Antibody Fv edits against the phosphodiesterase GdpP

The chemical problem at this site is how to grip a surface whose middle has few side chains. The target is the cyclic-di-AMP phosphodiesterase GdpP from Eubacteriales, possibly a single domain of it. A run of glycines presents mostly bare backbone, with a histidine, a methionine and a tyrosine on the nearby strands and a mix of polar and small nonpolar residues on the helices.

Target sequence: MKRIFTDDLKVYLMRAEIIKAAQVKNGIAVAKCPPNIEDTVLTAQAADELLNITGIQASFVIVKMDGDAYISGRSLGDINVQVILESLGGGGHMTMAGAKLKSMSLDEATDRLNDAIDKYLREGEK

Starting antibody Fv: VH: QVQLVQSGGGLVKPGGSLRLSCAASGFTLSKYRMSWIRQAPGKGLEWVSDISAANGDTEYADFVKGRLTISRDNVKNSMYLHMNSLRVEDTAVYYCARGGMGYDVWGQGTLVTVSA VL: EIVMTQSPGTLSLSPGETATLSCRASQMVIFLALAWYQQRRGQAPRLLIYGASKRDTDTPDRFRGSGSGTDFILTISRLEPEDFAVYYCQYAFPGQGTFGQGTKLEIK

Predicted structure:
Amino acid sequence: MKRIFTDDLKVYLMRAEIIKAAQVKNGIAVAKCPPNIEDTVLTAQAADELLNITGIQASFVIVKMDGDAYISGRSLGDINVQVILESLGGGGHMTMAGAKLKSMSLDEATDRLNDAIDKYLREGEK
Amino acid sequence: QVQLVQSGGGLVKPGGSLRLSCAASGFTLSKYRMSWIRQAPGKGLEWVSDISAANGDTEYADFVKGRLTISRDNVKNSMYLHMNSLRVEDTAVYYCARGGMGYDVWGQGTLVTVSA
Amino acid sequence: EIVMTQSPGTLSLSPGETATLSCRASQMVIFLALAWYQQRRGQAPRLLIYGASKRDTDTPDRFRGSGSGTDFILTISRLEPEDFAVYYCQYAFPGQGTFGQGTKLEIK
């Protein structure tokens, strides 16, 4: 029996646009939400869906909302997204984390996130 | 063997001061957002404060602003709650906890009793 | 500012039954940042569910979280004696940590 979808077509397509924007490096997907999307639930759902793609161990989705950049992070368990987002002033759980970057553009937030990911991967034990 | 071990509670008179300690083992405390939560006898859980990993920014609940201060000592892998101007209504078990979107590690709790 | 309201305040059931605990937020819960905790008498709280529906490592699969937006449910199937405890929901986003008032699950 197929799962009953509660999403309308518009929501489904918006989530697909986020997933399509993902850039993958070292098994980690990073996606910026298109500017017309300001929905943190949708971004969390997209981050979860990215983990269903073969080879992706962790995913991050960035959305701008009310002048601030928000990051949702998800992991299958080998990458500690909490440590990564804690370095950006956020927090969470090993497999699910979030951060709020005040008055920051999507591009600046993405750069900060990529730097945090790179630092995490270089240092291993943190 | 991730643990948070608490100390520093006790009995104090109104207007008094205490420092609660929370020592981490099995992880680097400064890489995680850390929180204090309290529970008055027979009551529910109440968030008190937290401290961010990156820059040590602190947030406080309105009822304790100006009286309680959270701090961190990275060398000792510990955090503290500095409590001043204590009131009878501050009587509670105080817990430290790790995390920012669900607290996955909790200390054992430390009782603070404020009475004349 | 966000208020978390739990219902019922007390739920009286027998082992083997199914418990349904409700948590309502006064505002939208961003990123599904909703956690559930169990607190047994005399113990520290224990994380059961994070992200509204994801079980923490040691949480039995009879514990199921659901909901989004402002309305969240914890369902506990096939109640065991050790499940009779107080349960708290929490809006759990970094820098914020508002708990509901708790639901006491007691043996009938």
């Amino acid at each position: 029996m197929k799962r009953i979808f509660t999403d309308d077509l518009k929501v489904y397509l918006m989530r697909a646009e986020i997933i399509k924007a993902a850039q993958v490096k070292n098994g980690i997907a990073v996606a910026k939400c298109p500017p017309n999307i300001e929905d943190t639930v949708l971004t969390a759902q997209a981050a979860d869906e990215l983990l269903n793609i073969t080879g992706i161990q962790a995913s991050f989705v960035i959305v701008k909302m009310d002048g601030d950049a928000y990051i949702s992070g998800r992991s299958l368990g080998d990458i500690n997204v909490q440590v990564i987002l804690e370095s950006l002033g956020g927090g969470g759980h090993m497999t699910m984390a979030g951060a709020k970057l005040k008055s920051m553009s999507l591009d600046e937030a993405t750069d900060r996130l990529n730097d945090a990911i790179d630092k995490y991967l270089r240092e291993g034990e943190k | 063997q991730v643990q948070l071990v608490q100390s520093g509670g006790g009995l104090v008179k109104p207007g008094g001061s205490l420092r609660l300690s929370c020592a981490a083992s099995g992880f680097t405390l400064s890489k995680y957002r850390m929180s204090w939560i309290r529970q008055a006898p027979g009551k529910g859980l109440e968030w008190v404060s937290d401290i961010s990993a990156a820059n040590g920014d602190t947030e406080y609940a309105d009822f304790v602003k100006g009286r309680l201060t959270i701090s961190r000592d990275n060398v000792k892998n510990s955090m503290y709650l500095h409590m001043n101007s204590l009131r009878v209504e501050d009587t509670a078990v105080y817990y430290c906890a790790r995390g920012g979107m669900g607290y996955d590690v909790w200390g054992q709790g430390t009782l603070v009793t404020v009475s004349a | 500012e966000i208020v978390m309201t739990q219902s019922p305040g007390t739920l009286s059931l027998s082992p083997g039954e199914t418990a349904t605990l409700s948590c309502r937020a006064s505002q939208m819960v961003i990123f599904l940042a909703l956690a559930w905790y169990q607190q047994r008498r005399g113990q520290a709280p224990r994380l059961l569910i994070y992200g509204a529906s994801k079980r923490d490592t040691d949480t039995p699969d009879r514990f199921r979280g659901s909901g989004s937006g402002t309305d969240f449910i914890l369902t506990i199937s096939r109640l065991e004696p050790e499940d009779f405890a107080v349960y708290y929901c929490q809006y759990a986003f970094p820098g914020q940590g508002t708990f509901g008032q708790g639901t006491k699950l007691e043996i009938k």

Every structure and every change in binding described here is a computed prediction, and none is measured. Residues are numbered sequentially along each chain, without an antibody numbering scheme. Each round edits the working design, which is the best one so far.

1. The edit is heavy-chain Lys31Ser, in CDR-H1. The lysine lies against target Lys126 and hydrogen bonds to its backbone, which brings like charges close together. For the Lys31Ser variant, the predicted strength of binding persists. The serine's backbone hydrogen bonds to target Gln82, and this, with relief of the repulsion, may offset the lost contact. The working design is unchanged.

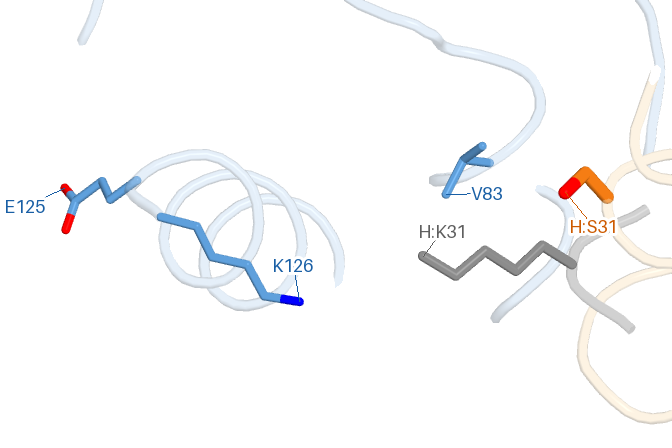
Heavy-chain Lys31Ser, with the old side chain in gray, the new one in orange, and target Val83, Glu125 and Lys126 in blue. In every panel, a dashed line is a polar contact in that particular model; only those that persist from model to model count as bonds in the text.

2. The edit is light-chain Tyr50Val, in the framework. The tyrosine rests on target His93 and Met96 and hydrogen bonds to Thr95. When it comes to Tyr50Val, modelled binding stays about where it was. Valine still reaches His93 and Met96, but the hydrogen bond goes, and light-chain Lys54 loses both its salt bridge to target Asp48 and its closeness to target Arg74. The nonpolar contact seems to matter more here than the hydroxyl. The edit is not kept.

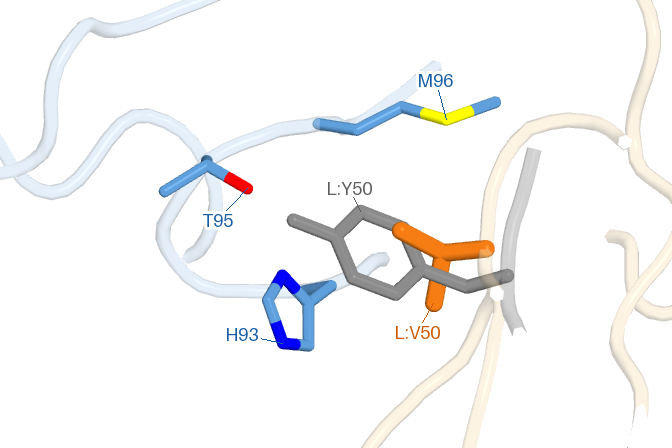
Light-chain Tyr50Val beside target His93, Thr95 and Met96.

3. The edit is light-chain Phe93Val, in CDR-L3, where the ring lies over target Gly98. For Phe93Val, computed binding is steady. Valine makes no lasting contact with the target, while light-chain Phe31 gives up target Ile71 and picks up Gly98. One ring may be covering for the loss of the other. The working design retains the phenylalanine.

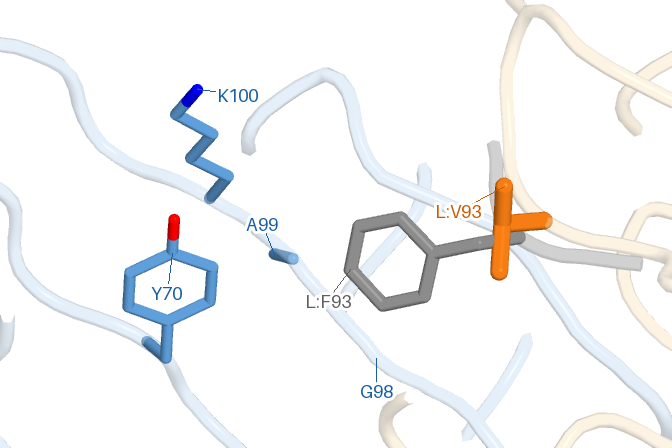
Light-chain Phe93Val with target Tyr70, Gly98, Ala99 and Lys100.

4. The edit is light-chain Phe31Tyr, in CDR-L1. The phenylalanine sits against target Thr40, Tyr70, Ile71 and Ser72, and its backbone hydrogen bonds to Thr40. With Phe31Tyr, the modelled complex seems far more loosely bound. The antibody has no reliable placement, so its new contacts cannot be read. Since only a hydroxyl is added, a plausible inference is that this spot lacks the room, or a polar partner, for it. The edit is dropped.

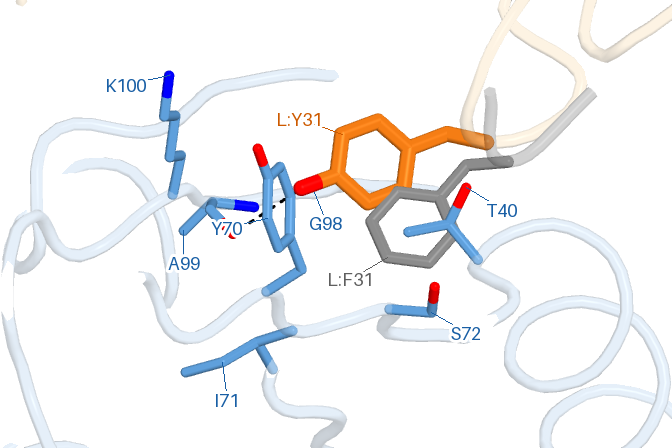
Light-chain Phe31Tyr among target Thr40, Tyr70, Ile71, Ser72 and Gly98.

5. The edit is heavy-chain Tyr32Phe, in CDR-H1. The tyrosine leans on Gln82 and Val83 in a target helix. For the Tyr32Phe variant, the expected strength of binding holds. Phenylalanine keeps the Gln82 contact but not Val83, and light-chain Lys54 is no longer close to target Arg74. The hydroxyl appears to contribute little. The working design stays as it is.

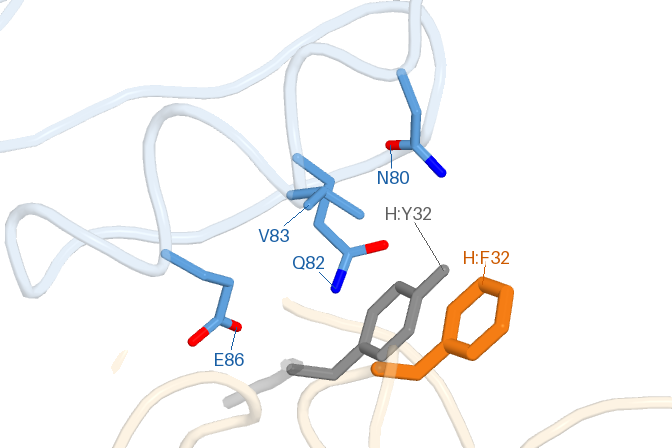
Heavy-chain Tyr32Phe next to target Asn80, Gln82, Val83 and Glu86.

6. The edit is heavy-chain Gly100Arg, in CDR-H3. The glycine pairs with target Gly92 through a hydrogen bond between their backbones. When it comes to Gly100Arg, predicted binding gets much worse. No dependable arrangement of the complex emerges. Backbone pairing requires a close approach, which a long, charged side chain probably obstructs, and the loop may also need glycine's flexibility. Glycine stays.

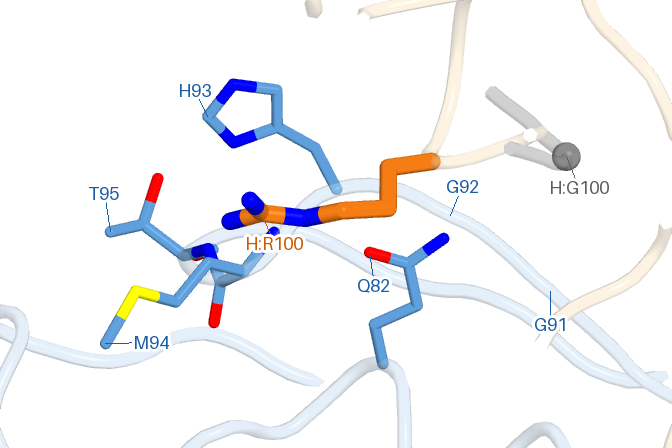
Heavy-chain Gly100Arg, laid onto the earlier design's pose, with target Gln82, Gly91, Gly92 and His93.

7. The edits are heavy-chain Met101Ile, light-chain Tyr50Trp and light-chain Asp56Ile. The methionine, in CDR-H3, covers target Gly92, Met96 and Ala97. The tyrosine meets target His93, Thr95 and Met96, and the aspartate, in CDR-L2, hydrogen bonds to His93. For this combination, computed binding is lower. The docking is too uncertain to assign contacts. Branching, a larger ring or the loss of a polar partner could each disturb this patch, and their effects cannot be separated. None is kept.

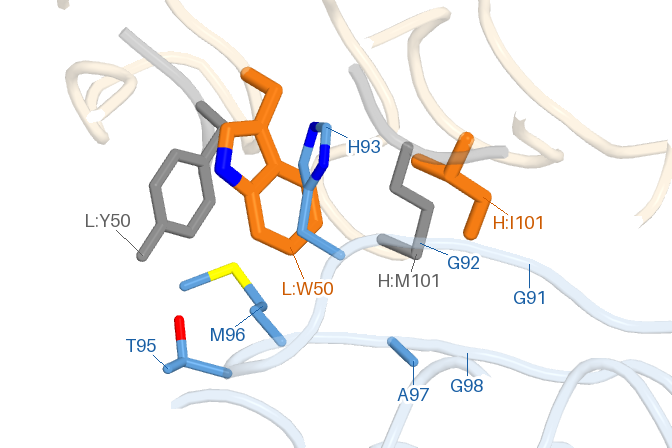
Heavy-chain Met101Ile and light-chain Tyr50Trp with target Gly92, His93, Thr95, Met96 and Ala97.

8. The edits are heavy-chain Gly99Asp, light-chain Phe31Leu and light-chain Pro94Leu. The glycine, in CDR-H3, only grazes target Gln82 and Gly92. The phenylalanine contacts target Thr40 and Tyr70 through Ser72, and the proline, in CDR-L3, lies on target Gly90 and Gly91. With these edits, the predicted complex seems much more loosely bound. It settles into no trustworthy geometry. Added bulk or charge facing the target's glycine run is a possible cause, though no single edit can be blamed. The set is discarded.

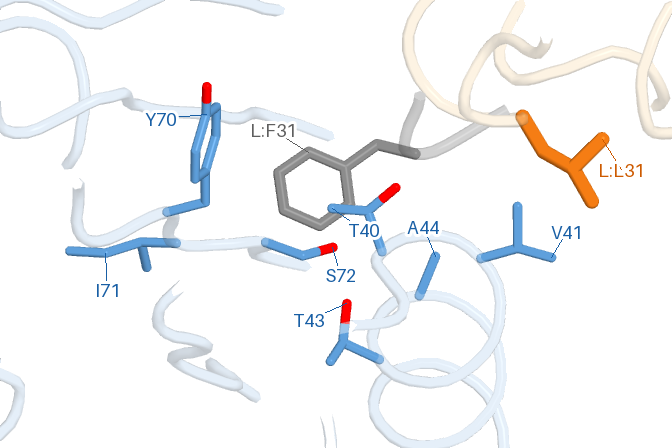
Light-chain Phe31Leu, superimposed on the earlier design's pose, with target Thr40, Thr43, Tyr70 and Ser72.

9. The edit is light-chain Phe31Leu alone, replacing the ring that touches target Thr40, Tyr70, Ile71 and Ser72. For the Phe31Leu variant, the predicted strength of binding grows. Leucine keeps the backbone hydrogen bond and packing at Thr40 and releases the strand residues. Meanwhile, light-chain Leu32 gains target Ala44, and light-chain Phe93 gains target Lys100. A smaller nonpolar side chain may let the surrounding loops seat better. This also suggests that the loss in round 8 involves the accompanying edits. The variant becomes the working design.

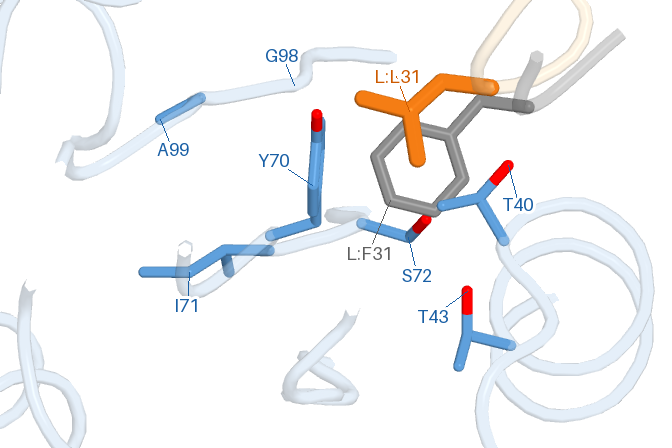
Light-chain Phe31Leu with target Thr40, Thr43, Tyr70, Ile71 and Ser72.

10. The edits are heavy-chain Gly99Pro, light-chain Leu31Gln and light-chain Asp56Gly. The glycine brushes target Gln82 and Gly92, the leucine holds target Thr40, and the aspartate hydrogen bonds to target His93. When it comes to this set, modelled binding gets far worse. There is no credible placement to inspect. Proline could distort CDR-H3, glutamine makes a nonpolar contact polar, and glycine removes a hydrogen-bonding group, so any of them might contribute. The working design carries only Phe31Leu forward.

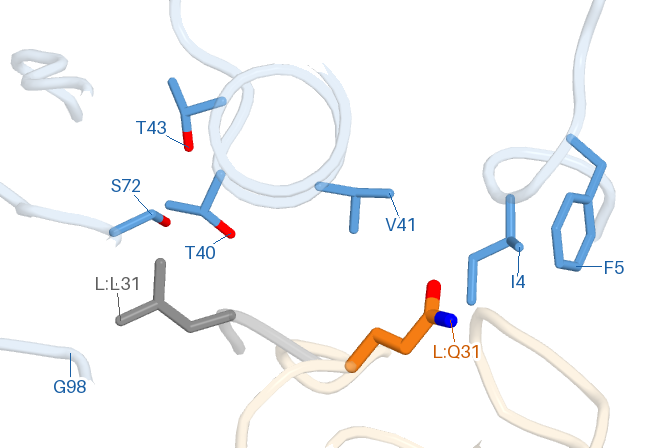
Light-chain Leu31Gln, laid onto the earlier design's pose, near target Thr40, Val41, Thr43 and Ser72.

11. The edits are heavy-chain Ala54Gly, heavy-chain Met101Phe and light-chain Leu31Met. The alanine, in CDR-H2, touches target Ser87, the methionine now spans target Gly91, Gly92, Met96 and Ala97, and the leucine sits on target Thr40. For these edits, expected binding is lower. The antibody shifts, and neither the new glycine nor the new methionine holds a stable contact. Phenylalanine lies on target Gly91, Gly92 and Gly98. Light-chain Leu32 trades target Ala44 for Met96 and Ala97, heavy-chain Asp104 leaves target His93, and light-chain Tyr50 loses its bond to target Thr95. The cost is probably spread across the interface, and the edits are not kept.

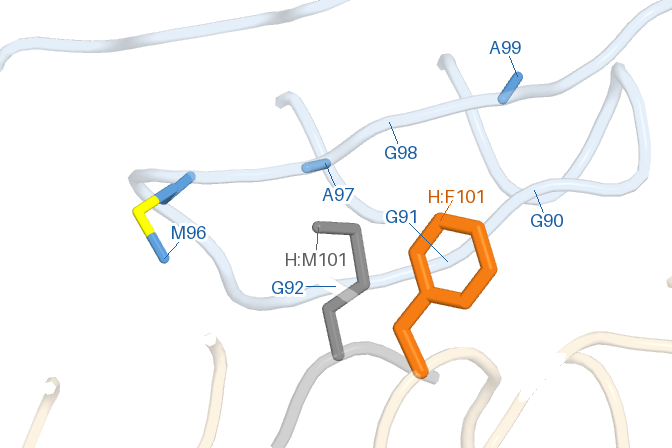
Heavy-chain Met101Phe with target Gly90 through Gly92 and Met96 through Ala99.

12. The edit is light-chain Leu32Gln, in CDR-L1. The leucine rests against Val41 and Ala44 on a target helix. With Leu32Gln, the computed complex seems far more loosely bound. The antibody's position is unresolved, so contacts cannot explain the result. An amide may be a costly replacement on this nonpolar patch, at least with the rest of the interface as it stands. The working design is unchanged.

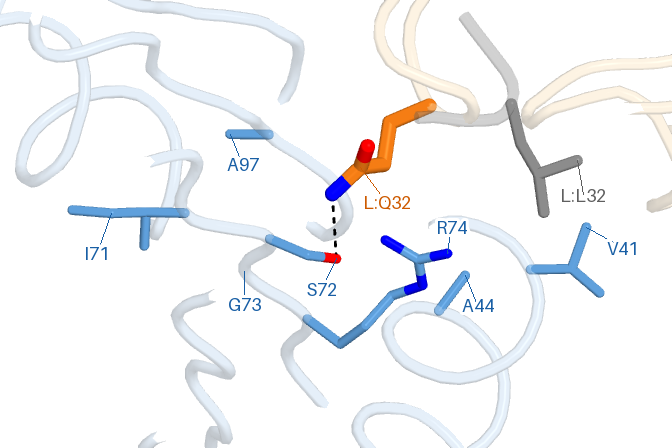
Light-chain Leu32Gln near target Val41, Ala44, Arg74 and Ala97.

13. The edit is heavy-chain Lys31Ser, now in a design carrying light-chain Leu31. Here the lysine only skims target Val83, Glu86 and Glu123. For this Lys31Ser variant, the predicted strength of binding shrinks. Serine touches Val83 and the antibody moves. Heavy-chain Ala54 gains target Leu88, and light-chain Leu32 gains target Met96 and Ala97, while heavy-chain Met101 loses those residues and Gly92. The displaced methionine may explain why an edit that is neutral in round 1 costs something here. It is not adopted in this round.

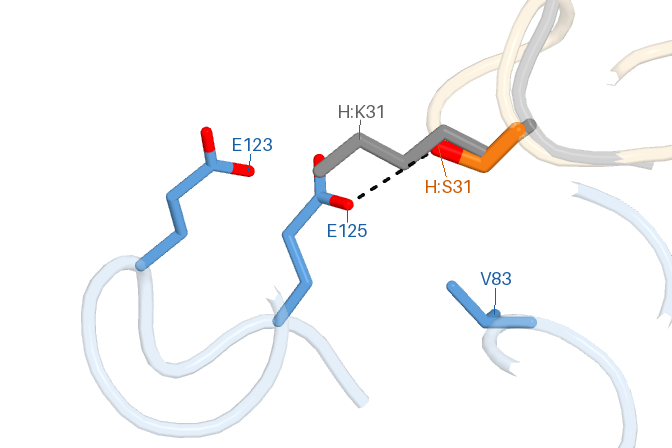
Heavy-chain Lys31Ser with target Val83, Glu123 and Glu125.

14. The edit is heavy-chain Met101Phe alone. The methionine stretches across target Gly91, Gly92, Met96 and Ala97. When it comes to Met101Phe, computed binding gets worse. In a shifted complex, the ring lies along target Gly90 through Gly92, and the residue's backbone hydrogen bonds to His93. Heavy-chain Arg33 loses its bond to target Gly89, heavy-chain Asp104 leaves target His93, and light-chain Ile30 leaves target Tyr70. A flexible, unbranched side chain seems to fit this surface with less disruption than a rigid ring. Methionine stays.

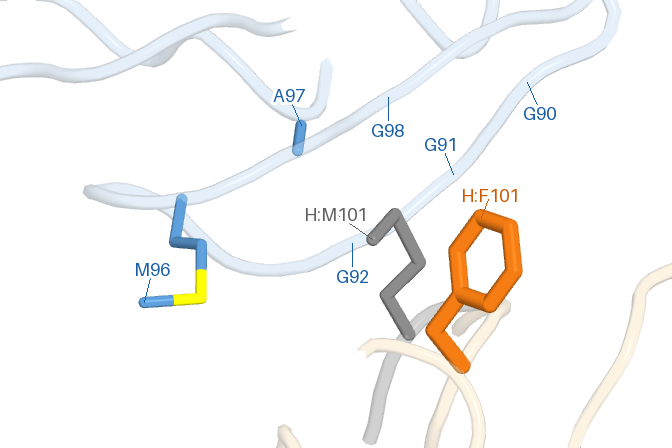
Heavy-chain Met101Phe beside target Gly90, Gly91, Gly92, Met96, Ala97 and Gly98.

15. The edits are heavy-chain Gly99Leu, heavy-chain Gly100Asn and light-chain Leu32Met. The first glycine lightly touches target Gln82 and Gly92, the second pairs with the Gly92 backbone, and the leucine contacts target Val41 and Ala44. For this combination, modelled binding is much lower. No well-defined complex results. Crowding in CDR-H3 would agree with rounds 6, 8 and 10, although the light-chain edit may also contribute. All are dropped.

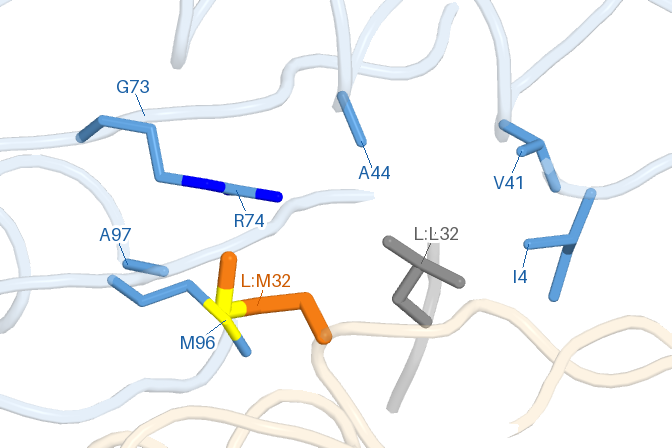
Light-chain Leu32Met, superimposed on the earlier design's pose, with target Val41, Ala44, Met96 and Ala97.

16. The edits are heavy-chain Lys31Ser, light-chain Leu32Gln and light-chain Lys54Thr. The heavy-chain lysine grazes target Val83, Glu86 and Glu123, and the leucine lies on target Val41 and Ala44. The light-chain lysine, in CDR-L2, forms a salt bridge with target Asp48, touches Met96 and sits near the like charge of Arg74. With these edits, the predicted complex seems more tightly bound. The serine's backbone hydrogen bonds to target Gln82, glutamine keeps Val41, and threonine has no persistent contact. Light-chain Leu31 also gains target Thr43. Lys31Ser and Leu32Gln are each unfavorable alone in this background, so the edits appear to depend on one another. Removing the charge near Arg74 may allow a different seating, but Lys54Thr is never tested alone, and the contacts do not settle the cause. All three enter the working design.

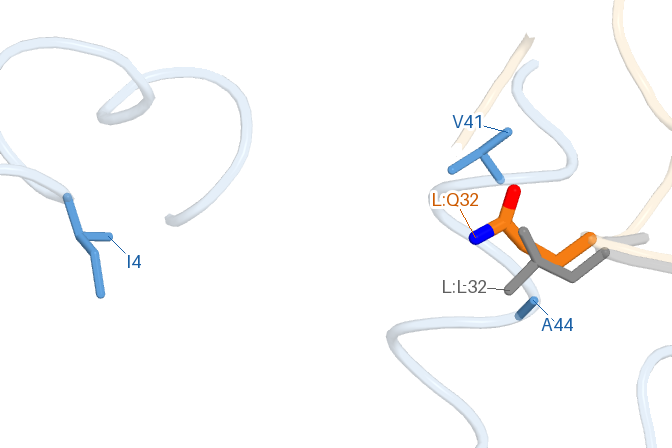
Light-chain Leu32Gln with target Ile4, Val41 and Ala44.

The best design overall comes from round 16 and carries heavy-chain Lys31Ser with light-chain Phe31Leu, Leu32Gln and Lys54Thr. It is predicted to bind far better than the starting design, with moderate confidence in the modelled interface.

Final sequence: VH: QVQLVQSGGGLVKPGGSLRLSCAASGFTLSSYRMSWIRQAPGKGLEWVSDISAANGDTEYADFVKGRLTISRDNVKNSMYLHMNSLRVEDTAVYYCARGGMGYDVWGQGTLVTVSA VL: EIVMTQSPGTLSLSPGETATLSCRASQMVILQALAWYQQRRGQAPRLLIYGASTRDTDTPDRFRGSGSGTDFILTISRLEPEDFAVYYCQYAFPGQGTFGQGTKLEIK

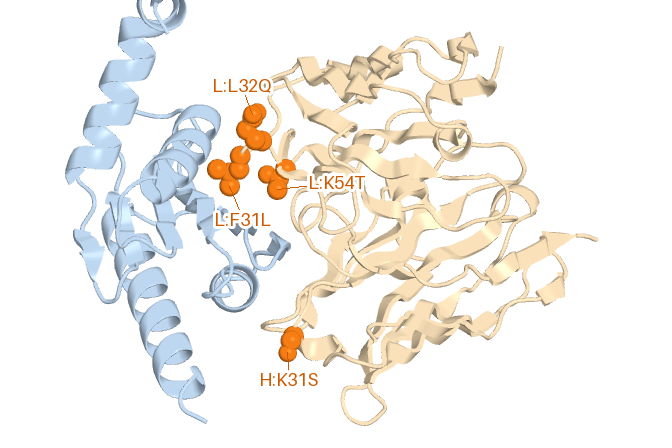
The whole final complex, with the target in pale blue, the antibody in pale orange and the side chains that differ from the start as orange spheres.

The predictions favor a binder that lies close along the target's glycine run. In the final design, heavy-chain Met101 covers target Gly91, Gly92 and Ala97 and bonds through its backbone to His93. Light-chain Pro94 rests on target Gly90 and Gly91, and heavy-chain Arg33 hydrogen bonds to target Gly89 and Glu86. Flexible methionine is preferred at heavy-chain 101 and glycine at heavy-chain 99 and 100, although position 99 is only ever changed alongside other edits.

Around this center, the predictions favor a medium-sized nonpolar residue at light-chain 31, where leucine meets target Thr40, Thr43 and Ser72. Light-chain Ile30 and Phe93 cover target Tyr70, and light-chain Tyr50 covers target His93 and Met96. Heavy-chain Ser31, Tyr32, Ala53 and Ala54 line the target helix from Gln82 to Ser87. In the starting background, valine serves about as well at light-chain 50 or 93, as does phenylalanine at heavy-chain 32.

The predictions argue against side chains in place of heavy-chain Gly99 or Gly100, phenylalanine at heavy-chain 101 and tyrosine at light-chain 31. They favor heavy-chain Ser31, light-chain Gln32 and light-chain Thr54 as a set, and give no support for adopting any of them alone.